# Fitting a helical minibinder to a polar face of cerato-platanin

A surface rich in serine, threonine, asparagine and aspartate poses a difficult chemical problem. Water already satisfies its polar groups, so a binder has to replace the hydrogen bonds it displaces while finding what nonpolar surface it can to cover. The target here, a cerato-platanin from Polyporales, presented such a site to an 89-residue minibinder.

Target sequence: MHFSIGLRTAALLAALPASLAAQYHLSVSYDSVYDNYDSSVNTVACSSKLRSMGFDTLGSIPTFPNIGGAMLVSKSGSDNCGTCWKLEYNNRTVAVLVIDSTDDGFNISKDAYIKLDSMSTGRLEASATEVSVSDCGL

Starting binder: ESRREARERRLRQLAALLAEIERLVAELERSGAPPGDLQQAKNQESQLRRKYRGFRDGDDDGDDALEYARNLVPRMRKTIADLRRELAA

Every verdict on binding came from a computed assessment of a predicted structure, and nothing was measured. Each mutant was built from the working design, meaning the best one up to that point, and compared with it.

## The polar face of helix 2

In the starting model, the binder's second helix made most of the contacts. Its N-terminal end met target Y30 through backbone hydrogen bonds, and its later turns reached target D100, S101 and D103. Helix 3 rested against target T43.

The first mutant combined R50K with E67K, and predicted affinity fell. Binder R50 had hydrogen-bonded to target S101 and formed a salt bridge with target D103, while binder E67 lay against target T43. The mutant could not be placed reliably, so its contacts were unknown. Lysine keeps arginine's charge but is less able to bridge two partners, although the charge reversal at 67 could equally have been responsible.

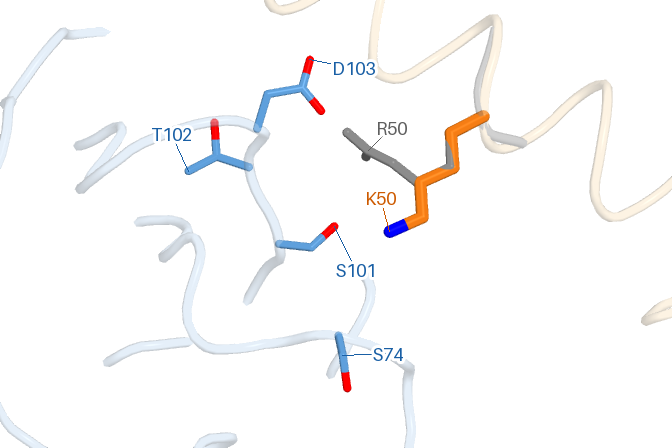
R50K is overlaid on the earlier pose near target S101, T102 and D103, with the old side chain gray, the new one orange and target residues blue. Each close-up shows one of several predicted models, with close polar atoms joined by dashes; a bond that most other predictions lack is treated as absent in the text.

D37E with Q40I ranked lower. Binder D37 had bonded to target Y30 through the backbone, and binder Q40 had lain across target Y30 and D31 while hydrogen-bonding to both the backbone and side chain of target S32. No dependable complex emerged. Isoleucine's side chain cannot make those bonds, which suggested one cause.

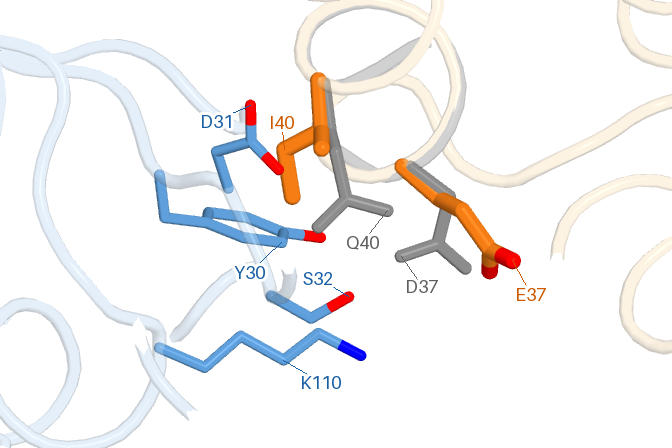
Q40I and D37E are superimposed on the earlier pose beside target Y30, D31, S32 and K110.

The pair Q47Y and R75P was computed to be unfavorable. Binder Q47 had donated a hydrogen bond to target D100, whereas binder R75 only grazed target V33 and N36. The new binding geometry was uncertain. A rigid ring may have fitted poorly at 47, or proline, which lacks a backbone NH, may have disturbed helix 3.

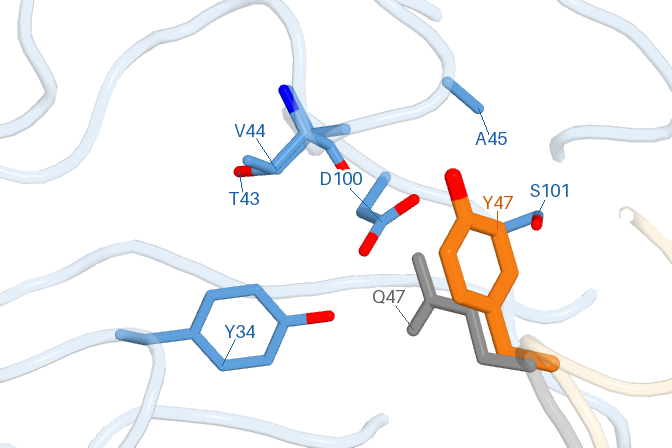
Q47Y is laid onto the earlier pose among target Y34, T43, D100 and S101.

Predicted affinity also fell with S46Y and Y68N. The small binder S46 had hydrogen-bonded to target D103, and binder Y68 had brushed target T43. With no trustworthy placement for the mutant, crowding at 46 could not be distinguished from loss of the ring at 68. The starting sequence remained the working design.

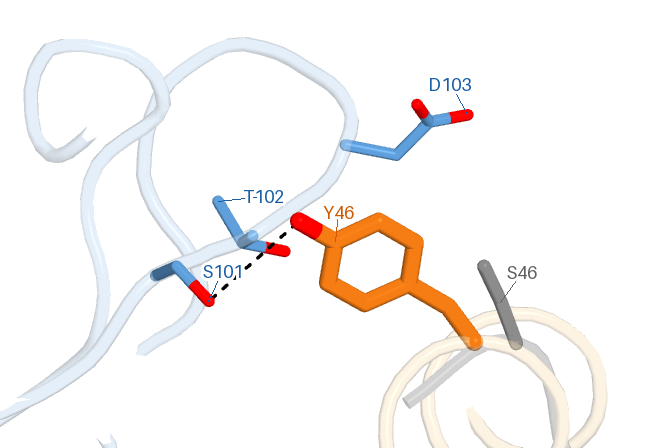
S46Y is shown with target S101, T102 and D103.

## The start of helix 2 and target S29 to S32

Q39W arrived with N71A, and predicted affinity rose sharply. Binder Q39 had leaned on target R123, and the tryptophan kept that contact while spreading onto target S29 and G122. Binder N71 had lacked a steady partner, and the alanine just reached target T43. Elsewhere on helix 3, E67 gained contact with target N42, and binder D64 settled against target V44, though near the like charge of target D100.

A broad indole can cover the flat surface left by small residues such as glycine and serine, which offered a plausible explanation. The closer engagement of helix 3 may have mattered too, and neither edit was tested alone. Both entered the working design.

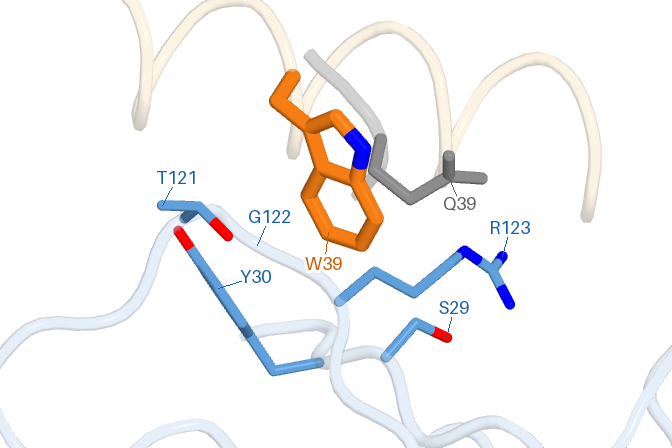
Q39W appears beside target S29, Y30, G122 and R123.

The mutant carrying Q40Y and R75V ranked far lower. In the working design, binder Q40 and R75 had each hydrogen-bonded to the backbone and side chain of target S32, with Q40 also touching target Y30. The edits replaced both of these partners of the serine at once, and the prediction settled on no clear arrangement.

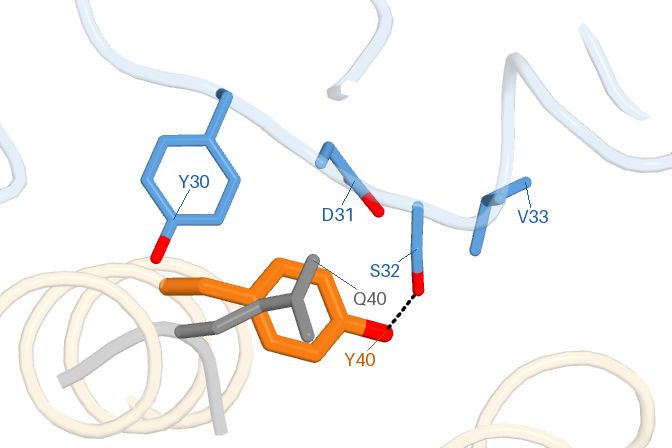
Q40Y is drawn with target Y30, D31, S32 and V33.

Q40N together with G54R was computed to be favorable. Asparagine, one methylene shorter than glutamine, preserved the contact with target Y30 and the bonds to target S32. Farther along helix 2, where G54 had made no lasting contact, arginine reached the backbone of target S74. Binder Q47 meanwhile lost hydrogen bonds to target Y34, D100 and S101, so those were evidently dispensable. The gain may have come from the new bond, from replacing a flexible glycine within a helix, or from the shorter amide. Both edits were carried forward.

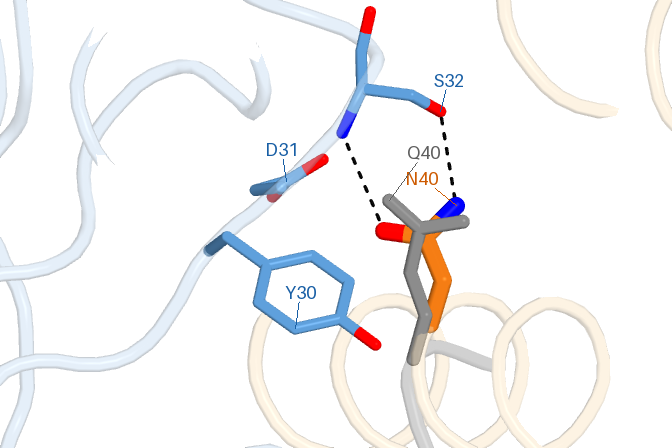
Q40N is shown next to target Y30, D31 and S32.

With W39Y and Q47Y, predicted affinity fell steeply. Binder W39 had by then covered target S29, Y30 and G122, and binder Q47 had bonded to target T102. The mutant's position on the target was unresolved. Tyrosine offers less surface than tryptophan, but Q47Y had now appeared in two unfavorable mutants, so the smaller ring at 39 could not be assigned the blame.

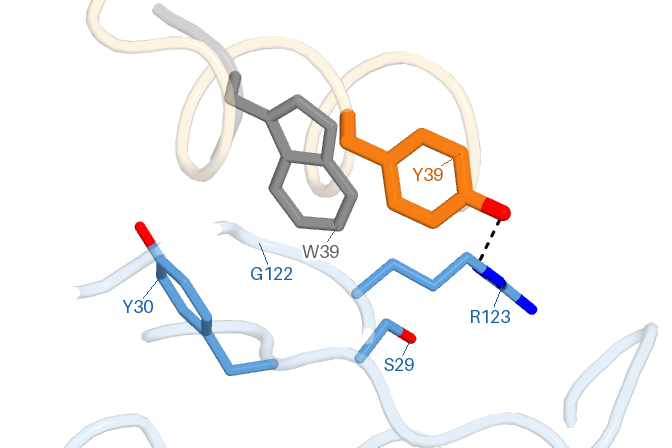
W39Y is pictured among target S29, Y30, G122 and R123.

## The middle of helix 2 and neighboring helix 3

K51I paired with E67P was computed to be strongly unfavorable. Binder K51 had formed a salt bridge with target D100, and binder E67 had rested on target N42 and T43. There was no reliable model of the new contacts. Isoleucine removed a positive charge beside an acidic patch, and proline risked distorting helix 3, so either might have sufficed.

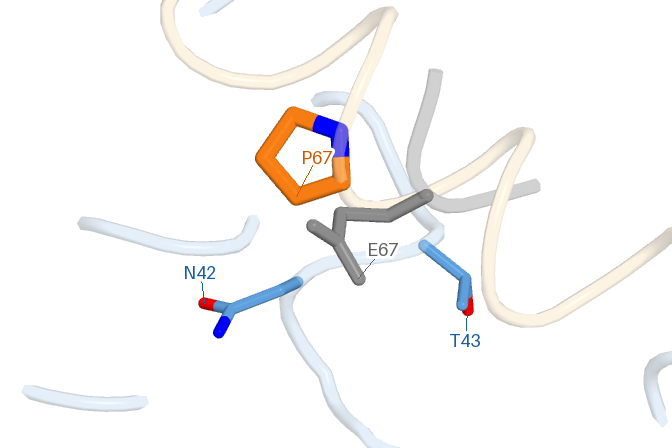
E67P is overlaid on the earlier pose by target N42 and T43.

Q44M and R54D gave a mutant that ranked much lower. Binder Q44 had nestled against target D31 and hydrogen-bonded to both it and target S32, while binder R54 bonded to the backbone of target S74. The complex could no longer be predicted with confidence. Methionine resembles glutamine in size but lacks its amide, and aspartate has neither the reach nor the hydrogen-bond donors of arginine.

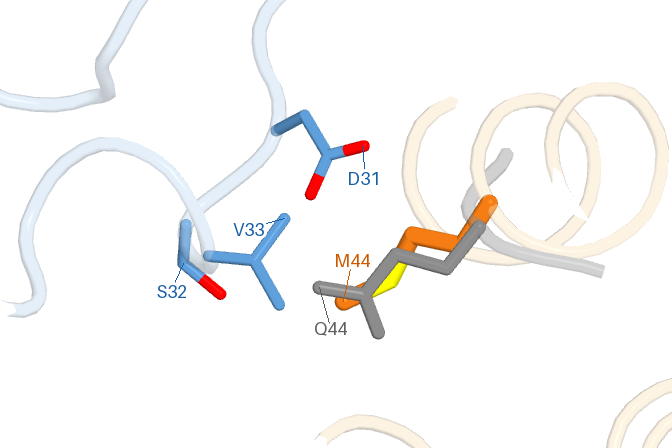
Q44M is displayed with target D31, S32 and V33.

When Q44M was combined with N40A, predicted affinity again fell a long way. The amides of binder N40 and Q44, one helical turn apart, had converged on target S32, and this mutant had neither. It found no convincing placement. The result fitted a need for polar partners along this stretch of the target, without showing which mattered more.

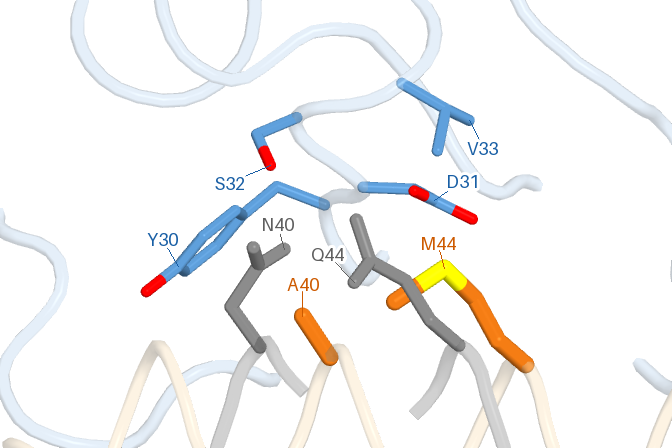
N40A and Q44M are seen alongside target Y30, D31, S32 and V33.

N40Y with E67H ranked far below the working design. The edits replaced the binder amide facing target Y30 and S32 and the binder carboxylate beside target N42 and T43, leaving the binding mode undetermined. Tyrosine at 40 had now fared badly with two different companions, suggesting that its distant hydroxyl was a poor substitute for a compact amide.

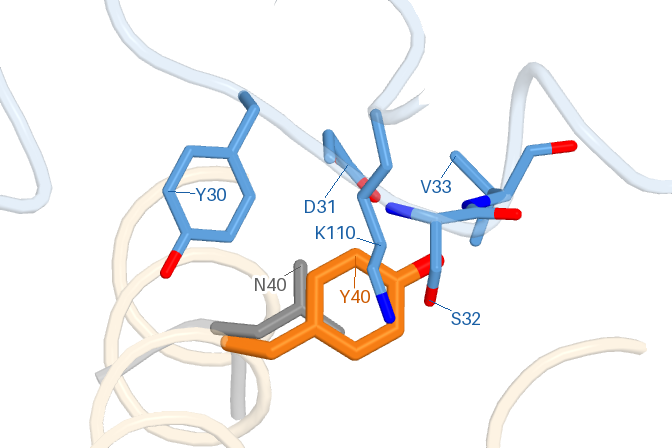
N40Y is superimposed on the earlier pose near target Y30, D31, S32 and K110.

The next mutant carried E67D and R75V, and predicted affinity rose. Binder D67 kept the charge and the contacts with target N42 and T43 on a shorter side chain. Binder R75 had by this stage only skimmed target V33 and N36, and the valine had no regular partner.

The new contacts lay elsewhere: binder D61 hydrogen-bonded to target S76, binder D64 bonded to the backbone of target A45, and binder L72 met target V33. Shorter side chains may have let helix 3 and the preceding loop sit closer. Both edits joined the working design. R75V had earlier accompanied Q40Y in a large loss, a reminder that a paired result does not judge each edit separately.

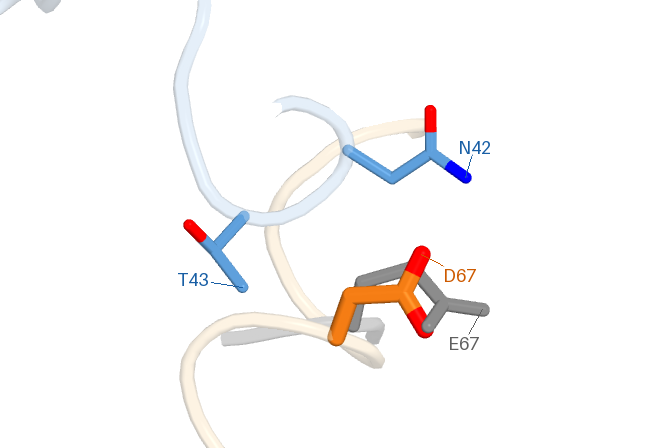
E67D is shown against target N42 and T43.

A large fall in predicted affinity followed N43H and K51L. Binder N43 had linked the backbone of target Y30 to target N107 through hydrogen bonds, and binder K51 had paired with target D100. The mutant's contacts were too uncertain to read. Histidine may have missed the geometry of that link, and for a second time a nonpolar residue at 51 accompanied a loss.

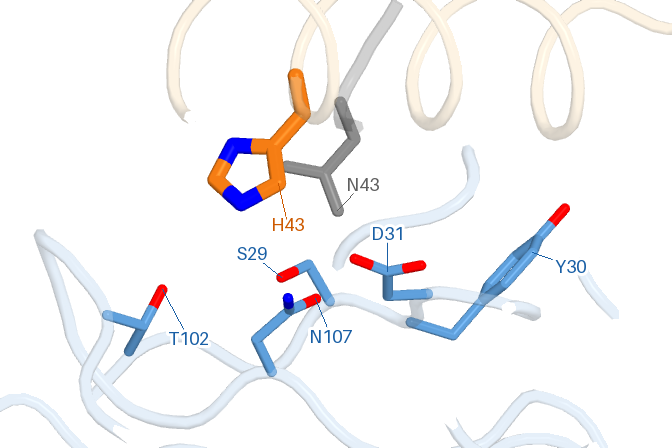
N43H is drawn among target S29, Y30, D31, T102 and N107.

## Packing contacts on the helices and loop

W39E plus Y68F was computed to be highly unfavorable. Binder W39 had covered target S29, Y30 and G122, whereas the glutamate held no stable contact. Binder Y68 had hydrogen-bonded to target D31 and pressed against target V33, but the binder now adopted a different pose, with F68 on target M71 and D104. Those contacts reflected relocation, perhaps because the indole's packing and the tyrosine's hydroxyl were removed together.

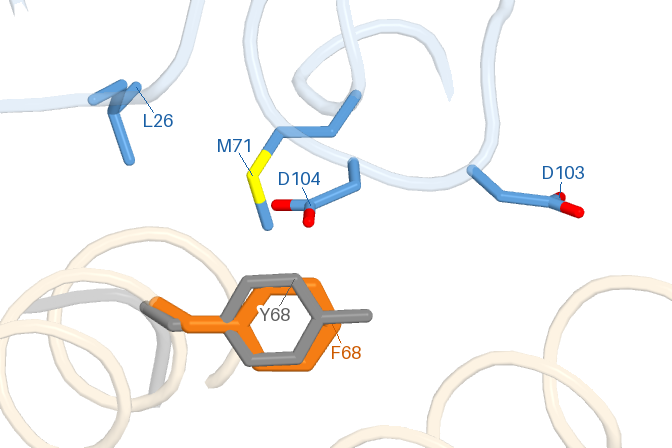
Y68F is shown with the old binder laid onto the new pose, near target L26, M71, D103 and D104.

Combining Y68F with D60F also produced a far lower ranking. In the binder's loop, D60 had lain against target K75 and bonded to the backbone and side chain of target S76, while F60 engaged nothing consistently. Binder F68 left target D31 and V33 and only grazed target T43.

Binder Q47 traded target T102 for Y34, binder W39 lost target Y30, and binder D61 lost target S76. A new salt bridge from binder R50 to target D103 did not compensate. Both edits removed hydrogen-bonding oxygens, which probably had helped to position this side of the binder.

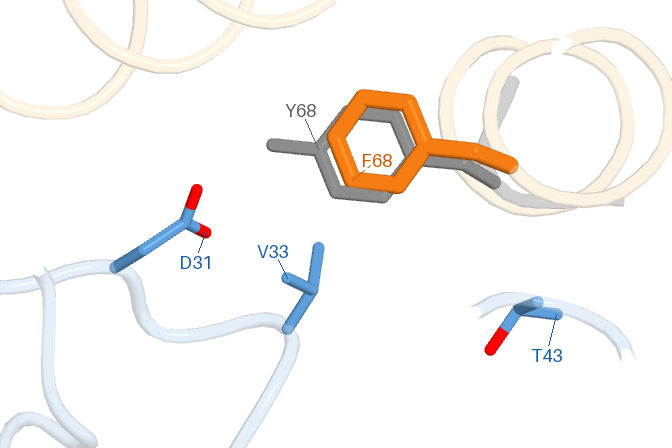
Y68F appears with target D31, V33 and T43.

W39L with R50Y left predicted affinity essentially unchanged. Of the tryptophan's partners, binder L39 retained only target G122. Binder Y50 gave up arginine's hydrogen bond to target S101 but lay across target S101, T102 and D103. Binder Q47 regained bonds to target Y34, D100 and S101, while binder D37, N43 and D61 lost their links to target K110, N107 and S76, respectively. Gains and losses may have balanced, and the working design was kept.

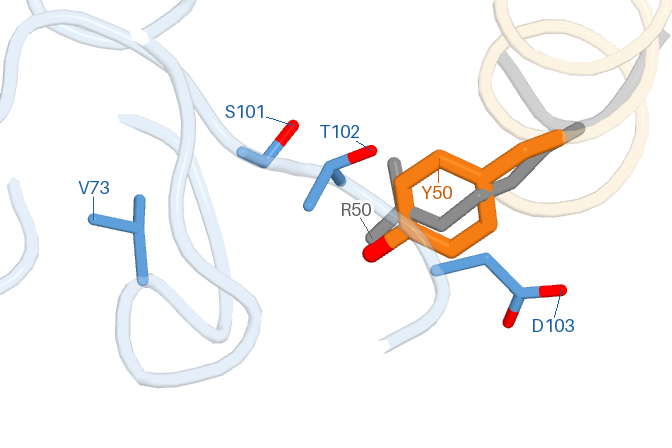
R50Y is pictured beside target V73, S101, T102 and D103.

## The whole interface

The best design carried Q39W, Q40N, G54R, E67D, N71A and R75V. It ranked far higher than the start, and its interface was predicted with confidence.

Final binder: ESRREARERRLRQLAALLAEIERLVAELERSGAPPGDLWNAKNQESQLRRKYRRFRDGDDDGDDALDYARALVPVMRKTIADLRRELAA

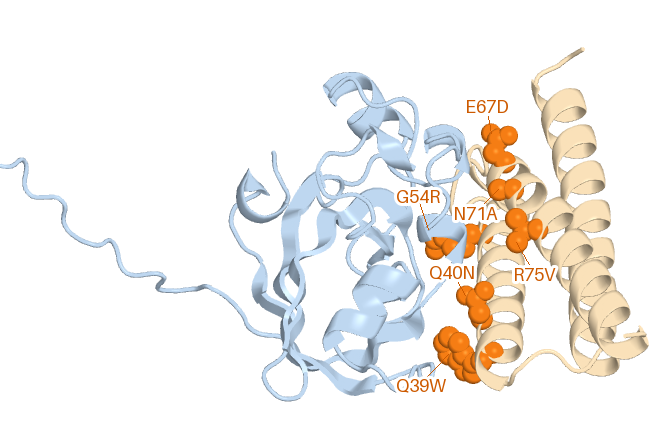
The final complex shows the target in pale blue and the binder in pale orange, with side chains changed from the start as orange spheres.

Because the edits came in pairs, preferences at single positions remained inferences. The predictions favored a row of amides at binder positions 40, 43 and 44, facing target Y30, D31 and S32. Beside them they favored a nonpolar cover over target G122, with tryptophan at binder position 39, or leucine when accompanied by tyrosine at 50. Farther along helix 2, the favored design had glutamine at 47, arginine at 50, lysine at 51 opposite target D100, and arginine at 54 reaching the backbone of target S74.

On the binder's loop and third helix, the predictions favored aspartates at 60 and 61 for target S76, a short acidic side chain at 67 against target N42 and T43, and tyrosine at 68, offering its hydroxyl to target D31 and its ring to target V33. They disfavored mutants with proline in helix 3, tyrosine at binder positions 40 or 47, or acidic residues at 39 or 54. Exchanging the binder's polar groups at 40, 44, 51, 60 or 68 for purely nonpolar side chains was always accompanied by lower predicted affinity.